User: The target is 4-phosphopantetheinyl transferase from Actinomycetes.

Target sequence: MGVSSARRPENSLITVIMRAGSLVPVDETTCQVWWAAPGLARSWHEELLTPAESDRMIRFRRQEDRNRLVVGNALLRLTVAQALGCPVEQVDIGRSCPDCQKPHGKPTVVGHDLHVSVSHSGNRIAVAITRVAEVGVDVEQVDPRTPIAELLANVLSPGEAAEDMDFHTRWARKEAVLKATGLGLRTRMSKLTLGPTGLVAFTGRPDLVGSCSLHDLKPGPGYAAAVAVLTDQPVTVAEHDGSWLLDRGDDA

Starting nanobody, numbered sequentially along its chain: DVQLVESGGGLVQPGGSLRLSCAASGRTLDTRGIGWFRQAPGKAREFVVAISTDDSIIDAVSLEGRFTISRDNAKNTVYLQINSLRPEDTAVYYCASSETTSSYAFFVPQLYDYWGQGTLVTVSS

Backbone model:
């Protein structure tokens, strides 16, 4: 038992020291969600970027924005590398967009049956990874200025009432579903109906009802987050602190 | 500070097209949501279309897809393509940028922090 009983064992100093010999396997029933923050950025993470990502990073004027891009891409590659048990240099991430053919679409793990999704907002970065099925993750920072009543017209389906679900929770859940499908925000959120336990209706995609496993995440105060996996099978969601993946053990 | 400058407005015939530009300084446009709004004489400012940091596009349903947004990150510029112009599209068009990193911010002017001065589009009858 660790001296600080408040820390989870997977995030302890002992876990960090032993990480080289200990993989967190992604089995056929689990969806993992790995969390990080932009403040974890280190120079060696920049070495993991593609030339296109590096070029984009250089154009950012704020360090916070650079850090978010760097940590998000690094965490994605590191979670894939540990899931595959391979050097991170061998991880190949595809990003073809179905709408515009630009390299910014839903990430894919080239050559492997492994599904991923990335989201970030404010001081939170999430990477979902699973072998189960297509996955979408969404995290949203709560903005205290949010004019909820004005937003509801774009979000609620006819089968939904505003008071049945917190707005940011509803948004994160619908975003997670849309990301899992690859449809993104070009699909109106009012086409999706959420019930207490998940997706109840999806206009134009009734095939997804009963084939979408939807779970709330625990991003901490001031955020809402959810993950969706497109399966009719039970899914176990495991959330992990990604800080140890981002730490070589030599930060000096 | 962030500065947004719209250009490309002018007089057009019904059924015509225009391309508006929004050039930014002080901020890279692809790190936040960018939206276009419009304000017709005597009317409230109205959402037209937005583009997220991952190039997802959200448009106003009432505008029937006639308004298309695109982004050129190398030029730090966002474009609004307006097609099949109608007299009711006559308005001052504004681009705007938000400090929030949350995707729901795109729909509402209250969550946009920086605004251009606008460019006038007039559709003759």
């Amino acid at each position: 038992m660790g001296v600080s009983s408040a820390r989870r064992p997977e995030n302890s100093l002992i876990t960090v020291i032993m990480r080289a010999g200990s993989l967190v396997p992604v089995d056929e029933t689990t969806c993992q969600v790995w969390w990080a923050a932009p403040g974890l950025a280190r120079s060696w993470h920049e070495e993991l970027l593609t030339p296109a990502e590096s070029d984009r990073m250089i154009r950012f004027r704020r360090q916070e924005d650079r850090n978010r891009l760097v940590v998000g891409n690094a965490l994605l590659r590191l979670t894939v590398a540990q899931a595959l048990g391979c050097p991170v240099e061998q991880v190949d991430i595809g990003r073809s967009c179905p709408d515009c053919q630009k390299p910014h679409g839903k990430p894919t793990v080239v050559g492997h049956d492994l599904h991923v999704s990335v989201s970030h907002s404010g001081n939170r970065i999430a990477v979902a990874i699973t072998r189960v099925a297509e996955v979408g993750v969404d995290v949203e920072q709560v903005d205290p200025r949010t004019p909820i009543a004005e937003l509801l017209a774009n979000v609620l389906s006819p089968g939904e009432a505003a008071e049945d679900m917190d707005f940011h929770t509803r948004w994160a859940r619908k975003e997670a579903v849309l990301k899992a499908t690859g449809l993104g925000l070009r699909t109106r959120m009012s086409k999706l109906t959420l019930g207490p336990t998940g997706l109840v209706a999806f206009t134009g995609r009734p095939d997804l009802v009963g084939s979408c496993s939807l779970h709330d995440l625990k991003p901490g105060p001031g955020y809402a987050a959810a993950v969706a996996v497109l399966t009719d099978q039970p899914v176990t969601v495991a959330e992990h602190d990604g800080s140890w993946l981002l730490d070589r053990g030599d930060d000096a | 500070d962030v500065q947004l400058v719209e250009s490309g407005g002018g007089l057009v015939q019904p059924g015509g097209s225009l391309r508006l530009s929004c050039a930014a300084s002080g901020r890279t446009l692809d790190t936040r949501g960018i939206g276009w709004f419009r304000q017709a004489p005597g009317k409230a400012r109205e959402f037209v279309v937005a583009i997220s940091t991952d190039d997802s596009i959200i448009d106003a349903v009432s505008l029937e897809g006639r308004f298309t947004i695109s982004r050129d990150n190398a030029k730090n510029t966002v474009y609004l393509q307006i097609n099949s112009l109608r007299p009711e599209d006559t308005a001052v068009y504004y681009c705007a940028s938000s400090e929030t990193t949350s995707s729901y911010a795109f729909f509402v002017p209250q969550l946009y922090d920086y605004w251009g001065q606008g460019t006038l589009v007039t559709v003759s009858s």

The structures and binding effects here are computed and would need experiments to confirm them.

What does E99D do to the nanobody?

Model: It ranks about the same, so the baseline stays as it is. The shorter aspartate in CDR3 keeps the salt bridge to target R62, suggesting that either acid can reach this partner.

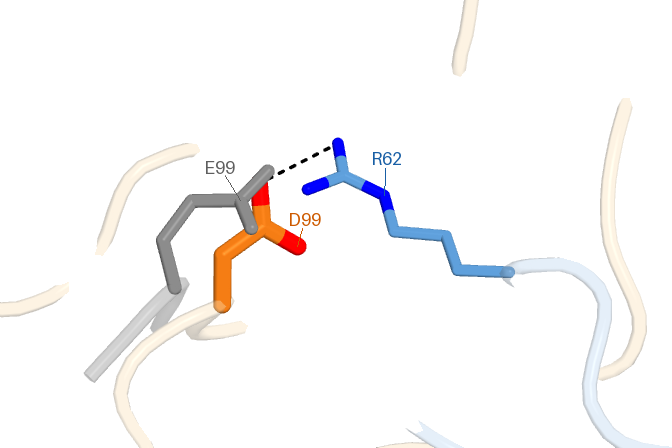
E99D beside target R62, with the old side chain gray, the new one orange and the target residue blue. Only one of the repeated predictions is pictured each time, with dashes for its possible hydrogen bonds; only those that persist from model to model count as bonds in the text.

User: What about T28Q/Y114R?

Model: The pair is predicted to impair binding and is dropped. In CDR1, T28 hydrogen-bonds to the backbone of target R59 and rests against F60, whereas glutamine only packs against R59. In CDR3, Y114 grazes target R62, and arginine finds no lasting partner. Binder R32 also loses its salt bridge to target D65. The lost polar contacts may explain the decline.

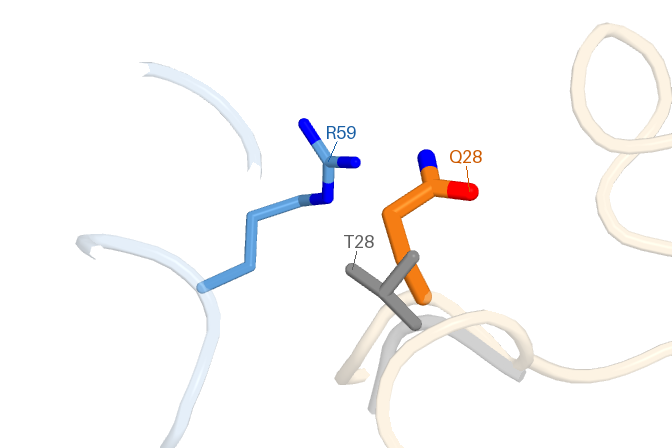
T28Q near target R59, with the old binder overlaid on the new pose.

User: How does T53R/I57T/L111F fare?

Model: It ranks better and becomes the baseline. In CDR2, T53 hardly reaches target R56, while R53 makes a backbone hydrogen bond to it, packs against target F60 and pairs with D65, despite the nearby positive R68. Binder R32 gives up its own bridge to D65. Binder position 57 remains peripheral. In CDR3, L111 lies against target R145, T146 and P147, whereas phenylalanine meets D143. The arginine's contacts look useful, but no single mutation can take the credit.

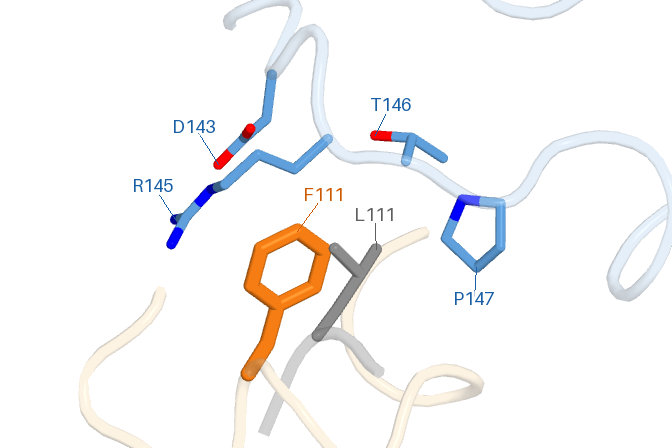
L111F with target D143, R145, T146 and P147.

User: And D54Y?

Model: Binding is predicted to diminish, so D54 stays. This CDR2 aspartate forms a salt bridge with target R56 and a backbone hydrogen bond with H104. Tyrosine trades both for packing against target F60 and H120, which apparently does not repay the loss.

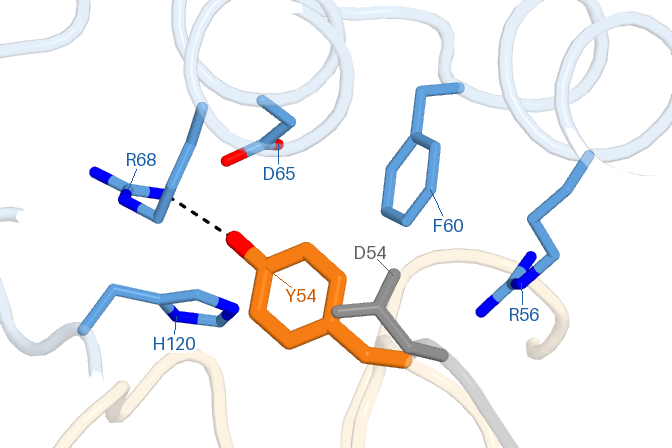
D54Y among target R56, F60 and H120, with the old binder overlaid on the new pose.

User: What happens with A105L?

Model: It is predicted to boost binding and joins the baseline. The CDR3 alanine has no stable target contact, while leucine reaches target D143. The added packing seems to outweigh a lost hydrogen bond between binder Q110 and the backbone of target R145.

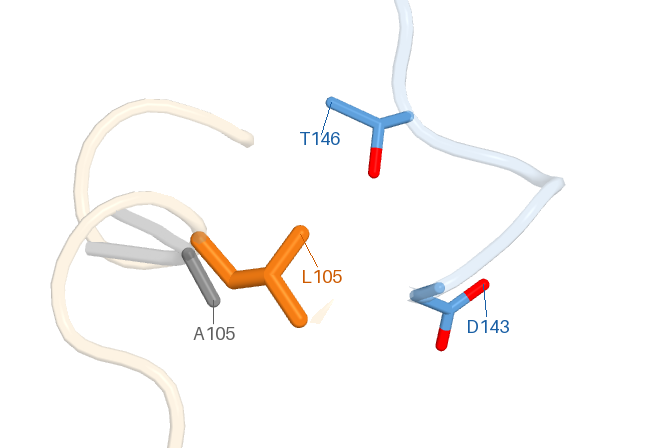
A105L beside target D143 and T146.

User: How about T101N/F107H?

Model: This mutant ranks far worse and is discarded. In CDR3, T101 sits against target R68 and S121 and hydrogen-bonds to the G122 backbone, while F107 nestles against target L151, N154 and W171. The mutant adopts a different pose, with asparagine only brushing target H120 and E140, and histidine bonding to target R188. Disturbing two anchors together probably costs the original fit.

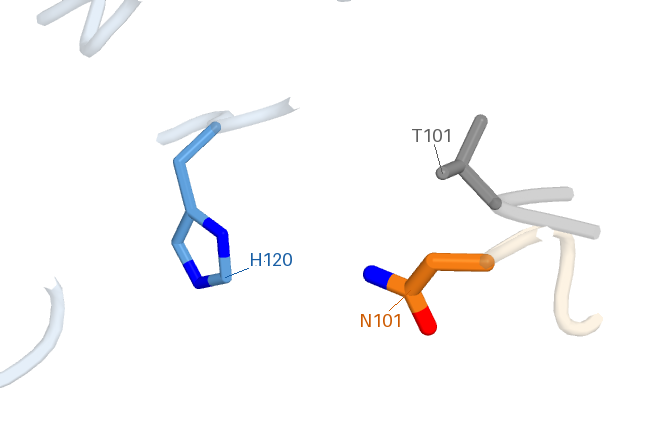
T101N near target H120, with the old binder overlaid on the new pose.

User: What does D55E/F107W/V108F do?

Model: It is predicted to impair binding, leaving the baseline unchanged. Either acid at CDR2 position 55 touches target H104. In CDR3, tryptophan retains target L151 and N154 but loses W171, while F108 adds target T146 and E150 to valine's contacts with P147 and L151. Two enlarged neighbors may fit this patch poorly, even though they touch more of it.

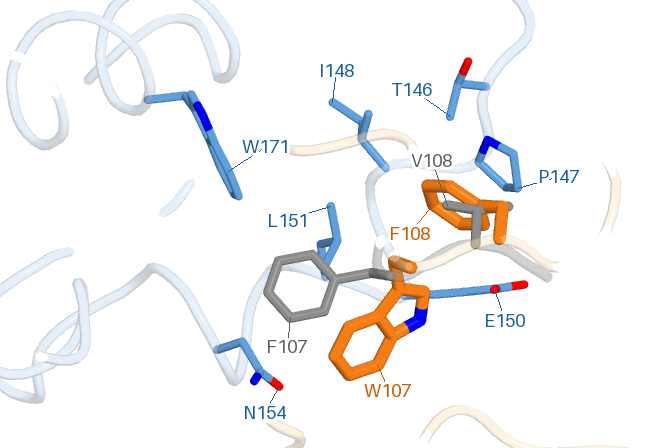
V108F and F107W with target T146, P147, E150, L151, N154 and W171.

User: And R27Q/S56G/D59T?

Model: It ranks worse and is set aside. Glutamine in CDR1 still touches target R61 and removes a like-charge pairing. In CDR2, glycine gives up a faint contact with target L185, and threonine loses the salt bridge from D59 to target R188. That bridge is a plausible cause, though binder T101 also stops packing against target S121.

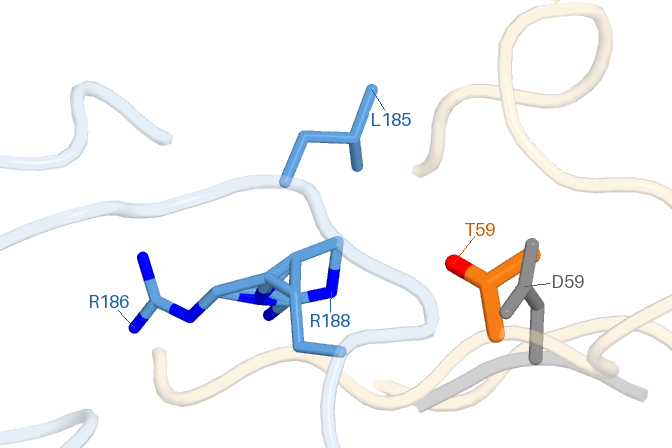
D59T with target L185, R186 and R188.

User: What comes of E99D/F107M?

Model: The pair is predicted to improve binding, and both mutations are carried forward. Aspartate keeps the bridge to target R62, shedding glutamate's other contacts there and its proximity to the negative target D65. Methionine meets the same target L151, N154 and W171 as phenylalanine. Less repulsion or a more adaptable hydrophobic chain could help. E99D alone makes little difference in the starting design, but this background differs, so methionine's role is not isolated.

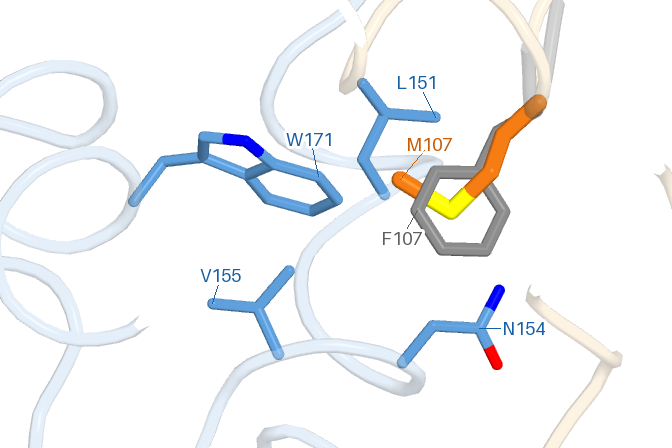
F107M against target L151, N154, V155 and W171.

User: How does S103Q/F111I compare?

Model: It is predicted to diminish binding and is not kept. In CDR3, glutamine preserves the backbone hydrogen bond to target E140 but loses serine's side-chain bonds to target E140 and W171. Isoleucine loses phenylalanine's packing against target D143 and R145. Either loss could matter.

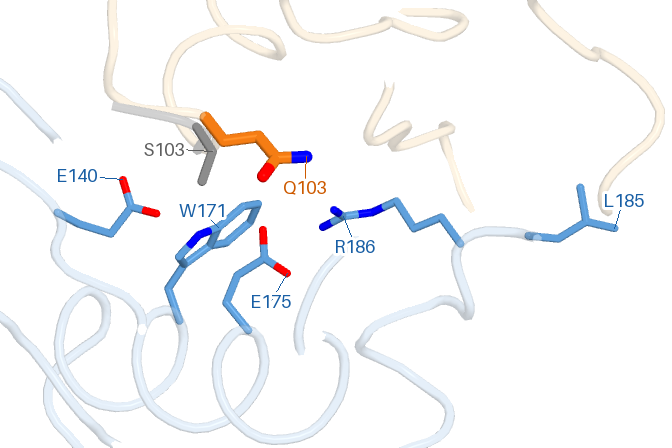
S103Q with target E140, W171 and E175.

User: What about S56F?

Model: The ranking is essentially unchanged, and S56 stays. Serine and phenylalanine both lean on target L185 from CDR2, and the ring finds no additional partner.

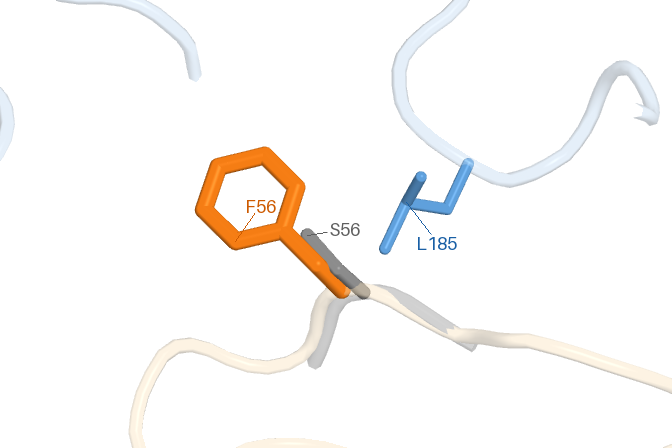
S56F beside target L185.

User: And S56T/Y104L/L105Y?

Model: This mutant is predicted to impair binding severely, so the baseline holds. In CDR3, Y104 packs among target E140, T146, F167, H168 and W171, hydrogen-bonding to H168 and the backbones of Q141 and D143. Leucine retains only the F167 and W171 packing. Binder Y105, replacing a leucine that now only skims the target, takes over those hydrogen bonds, yet this apparently cannot substitute for tyrosine at 104. Binder T56 also loosens from target L185, and binder T101 loses contacts with target S121.

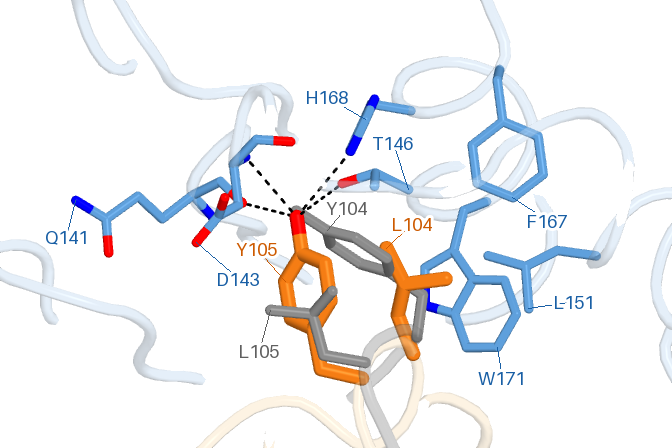
Y104L and L105Y with target Q141, D143, T146, F167, H168 and W171.

User: What does F111D do?

Model: It ranks far worse, and F111 is retained. The ring lies against target D143 and R145, whereas aspartate merely grazes target P147. Binder T28, S56 and V61 lose packing too. Removing the ring and placing a negative charge near target D143 probably both contribute.

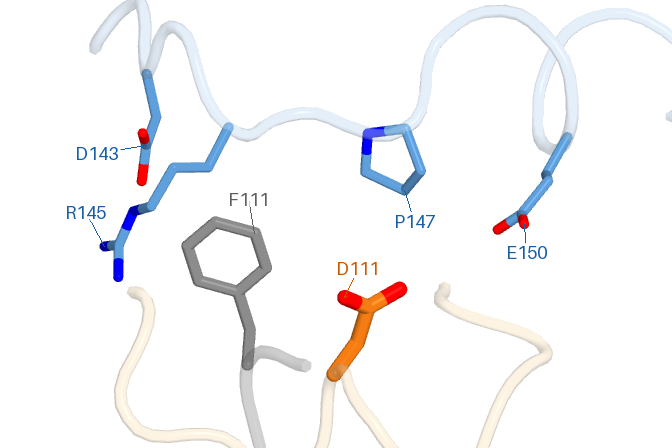
F111D with target D143, R145, P147 and E150.

User: How about R27Y/D59E/T101V?

Model: Binding is predicted to diminish, so none is adopted. Tyrosine replaces the like-charge pairing with target R61 by a hydrogen bond, and glutamate maintains the bridge to target R188. Valine stays against target S121 but loses threonine's hydrogen bond to the target G122 backbone and its packing against R68. The missing hydroxyl is a reasonable suspect, although the other mutations may share the blame.

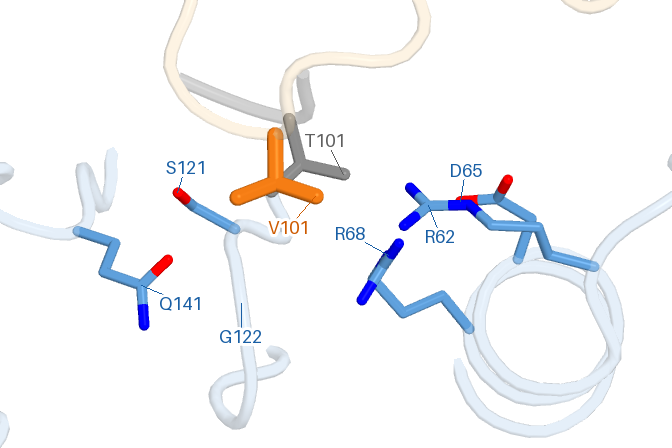
T101V with target R68, S121 and G122.

User: And F111Y?

Model: Predicted binding holds about level, so the baseline keeps phenylalanine. Tyrosine still packs against target D143 and hydrogen-bonds to both D143 and R145, but no longer packs against R145. The shared aromatic ring seems to matter more than the added hydroxyl.

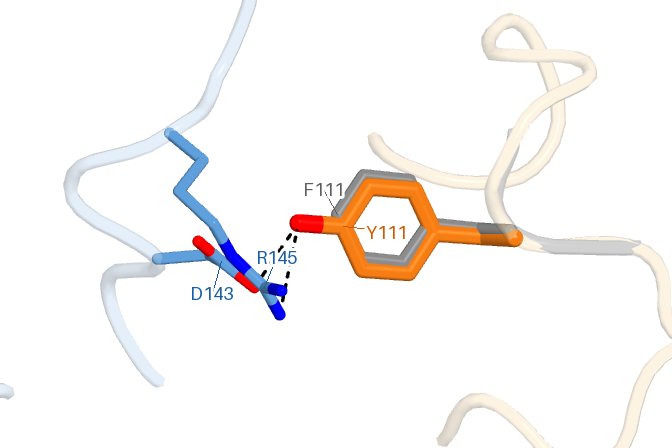
F111Y beside target D143 and R145.

User: What happens with T31I/D99Y/Y104Q?

Model: It ranks far worse and is discarded. In the baseline, T31 in CDR1 rests against target R59 and F60, D99 pairs with target R62, and Y104 fills the site around target F167, H168 and W171. The mutant cannot be placed reliably on the target, so its contacts offer no explanation, though disrupting these sites together could plausibly undo the interface.

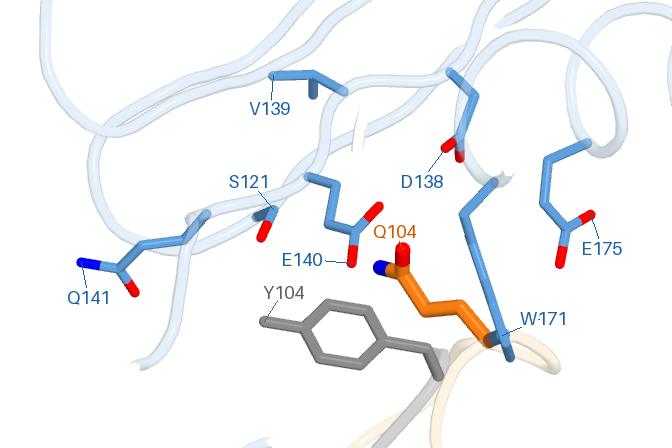
Y104Q with target S121, E140, Q141 and W171.

User: Which design is best overall, and what does this target want from a binder?

Model: The best carries T53R/I57T/E99D/A105L/F107M/L111F. It ranks far better than the starting nanobody, and its interface is predicted with confidence.

Its sequence: DVQLVESGGGLVQPGGSLRLSCAASGRTLDTRGIGWFRQAPGKAREFVVAISRDDSTIDAVSLEGRFTISRDNAKNTVYLQINSLRPEDTAVYYCASSDTTSSYLFMVPQFYDYWGQGTLVTVSS

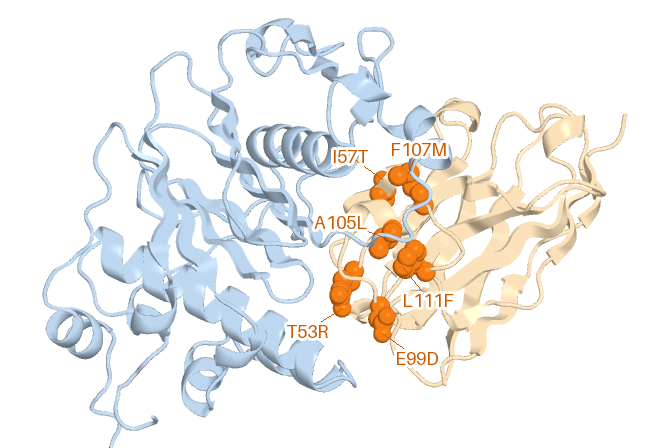
The final complex, with the target pale blue, the binder pale orange and side chains that differ from the start as orange spheres.

The predictions favor a CDR3 that combines small hydrogen-bonding residues with well-placed rings. Binder T101, S102 and S103 offer hydroxyls to target S121, G122, E140, Q141 and W171, while binder Y104 supplies both packing and hydrogen bonds. Binder position 111 suits phenylalanine or tyrosine, and 105 favors leucine over alanine. The target patch around L151 accommodates the moderately sized hydrophobic binder residues M107 and V108.

Around that core, the predictions favor complementary charges: binder D30, D54, D59 and D99 face target R59, R56, R188 and R62 respectively, and binder R53 faces target D65. They disfavor tyrosine at binder position 54 and especially aspartate at 111. With less certainty, because those mutations come in groups, they also argue against replacing binder T101, S103 or Y104, removing the acid at 59, putting histidine at 107, or enlarging 107 and 108 together.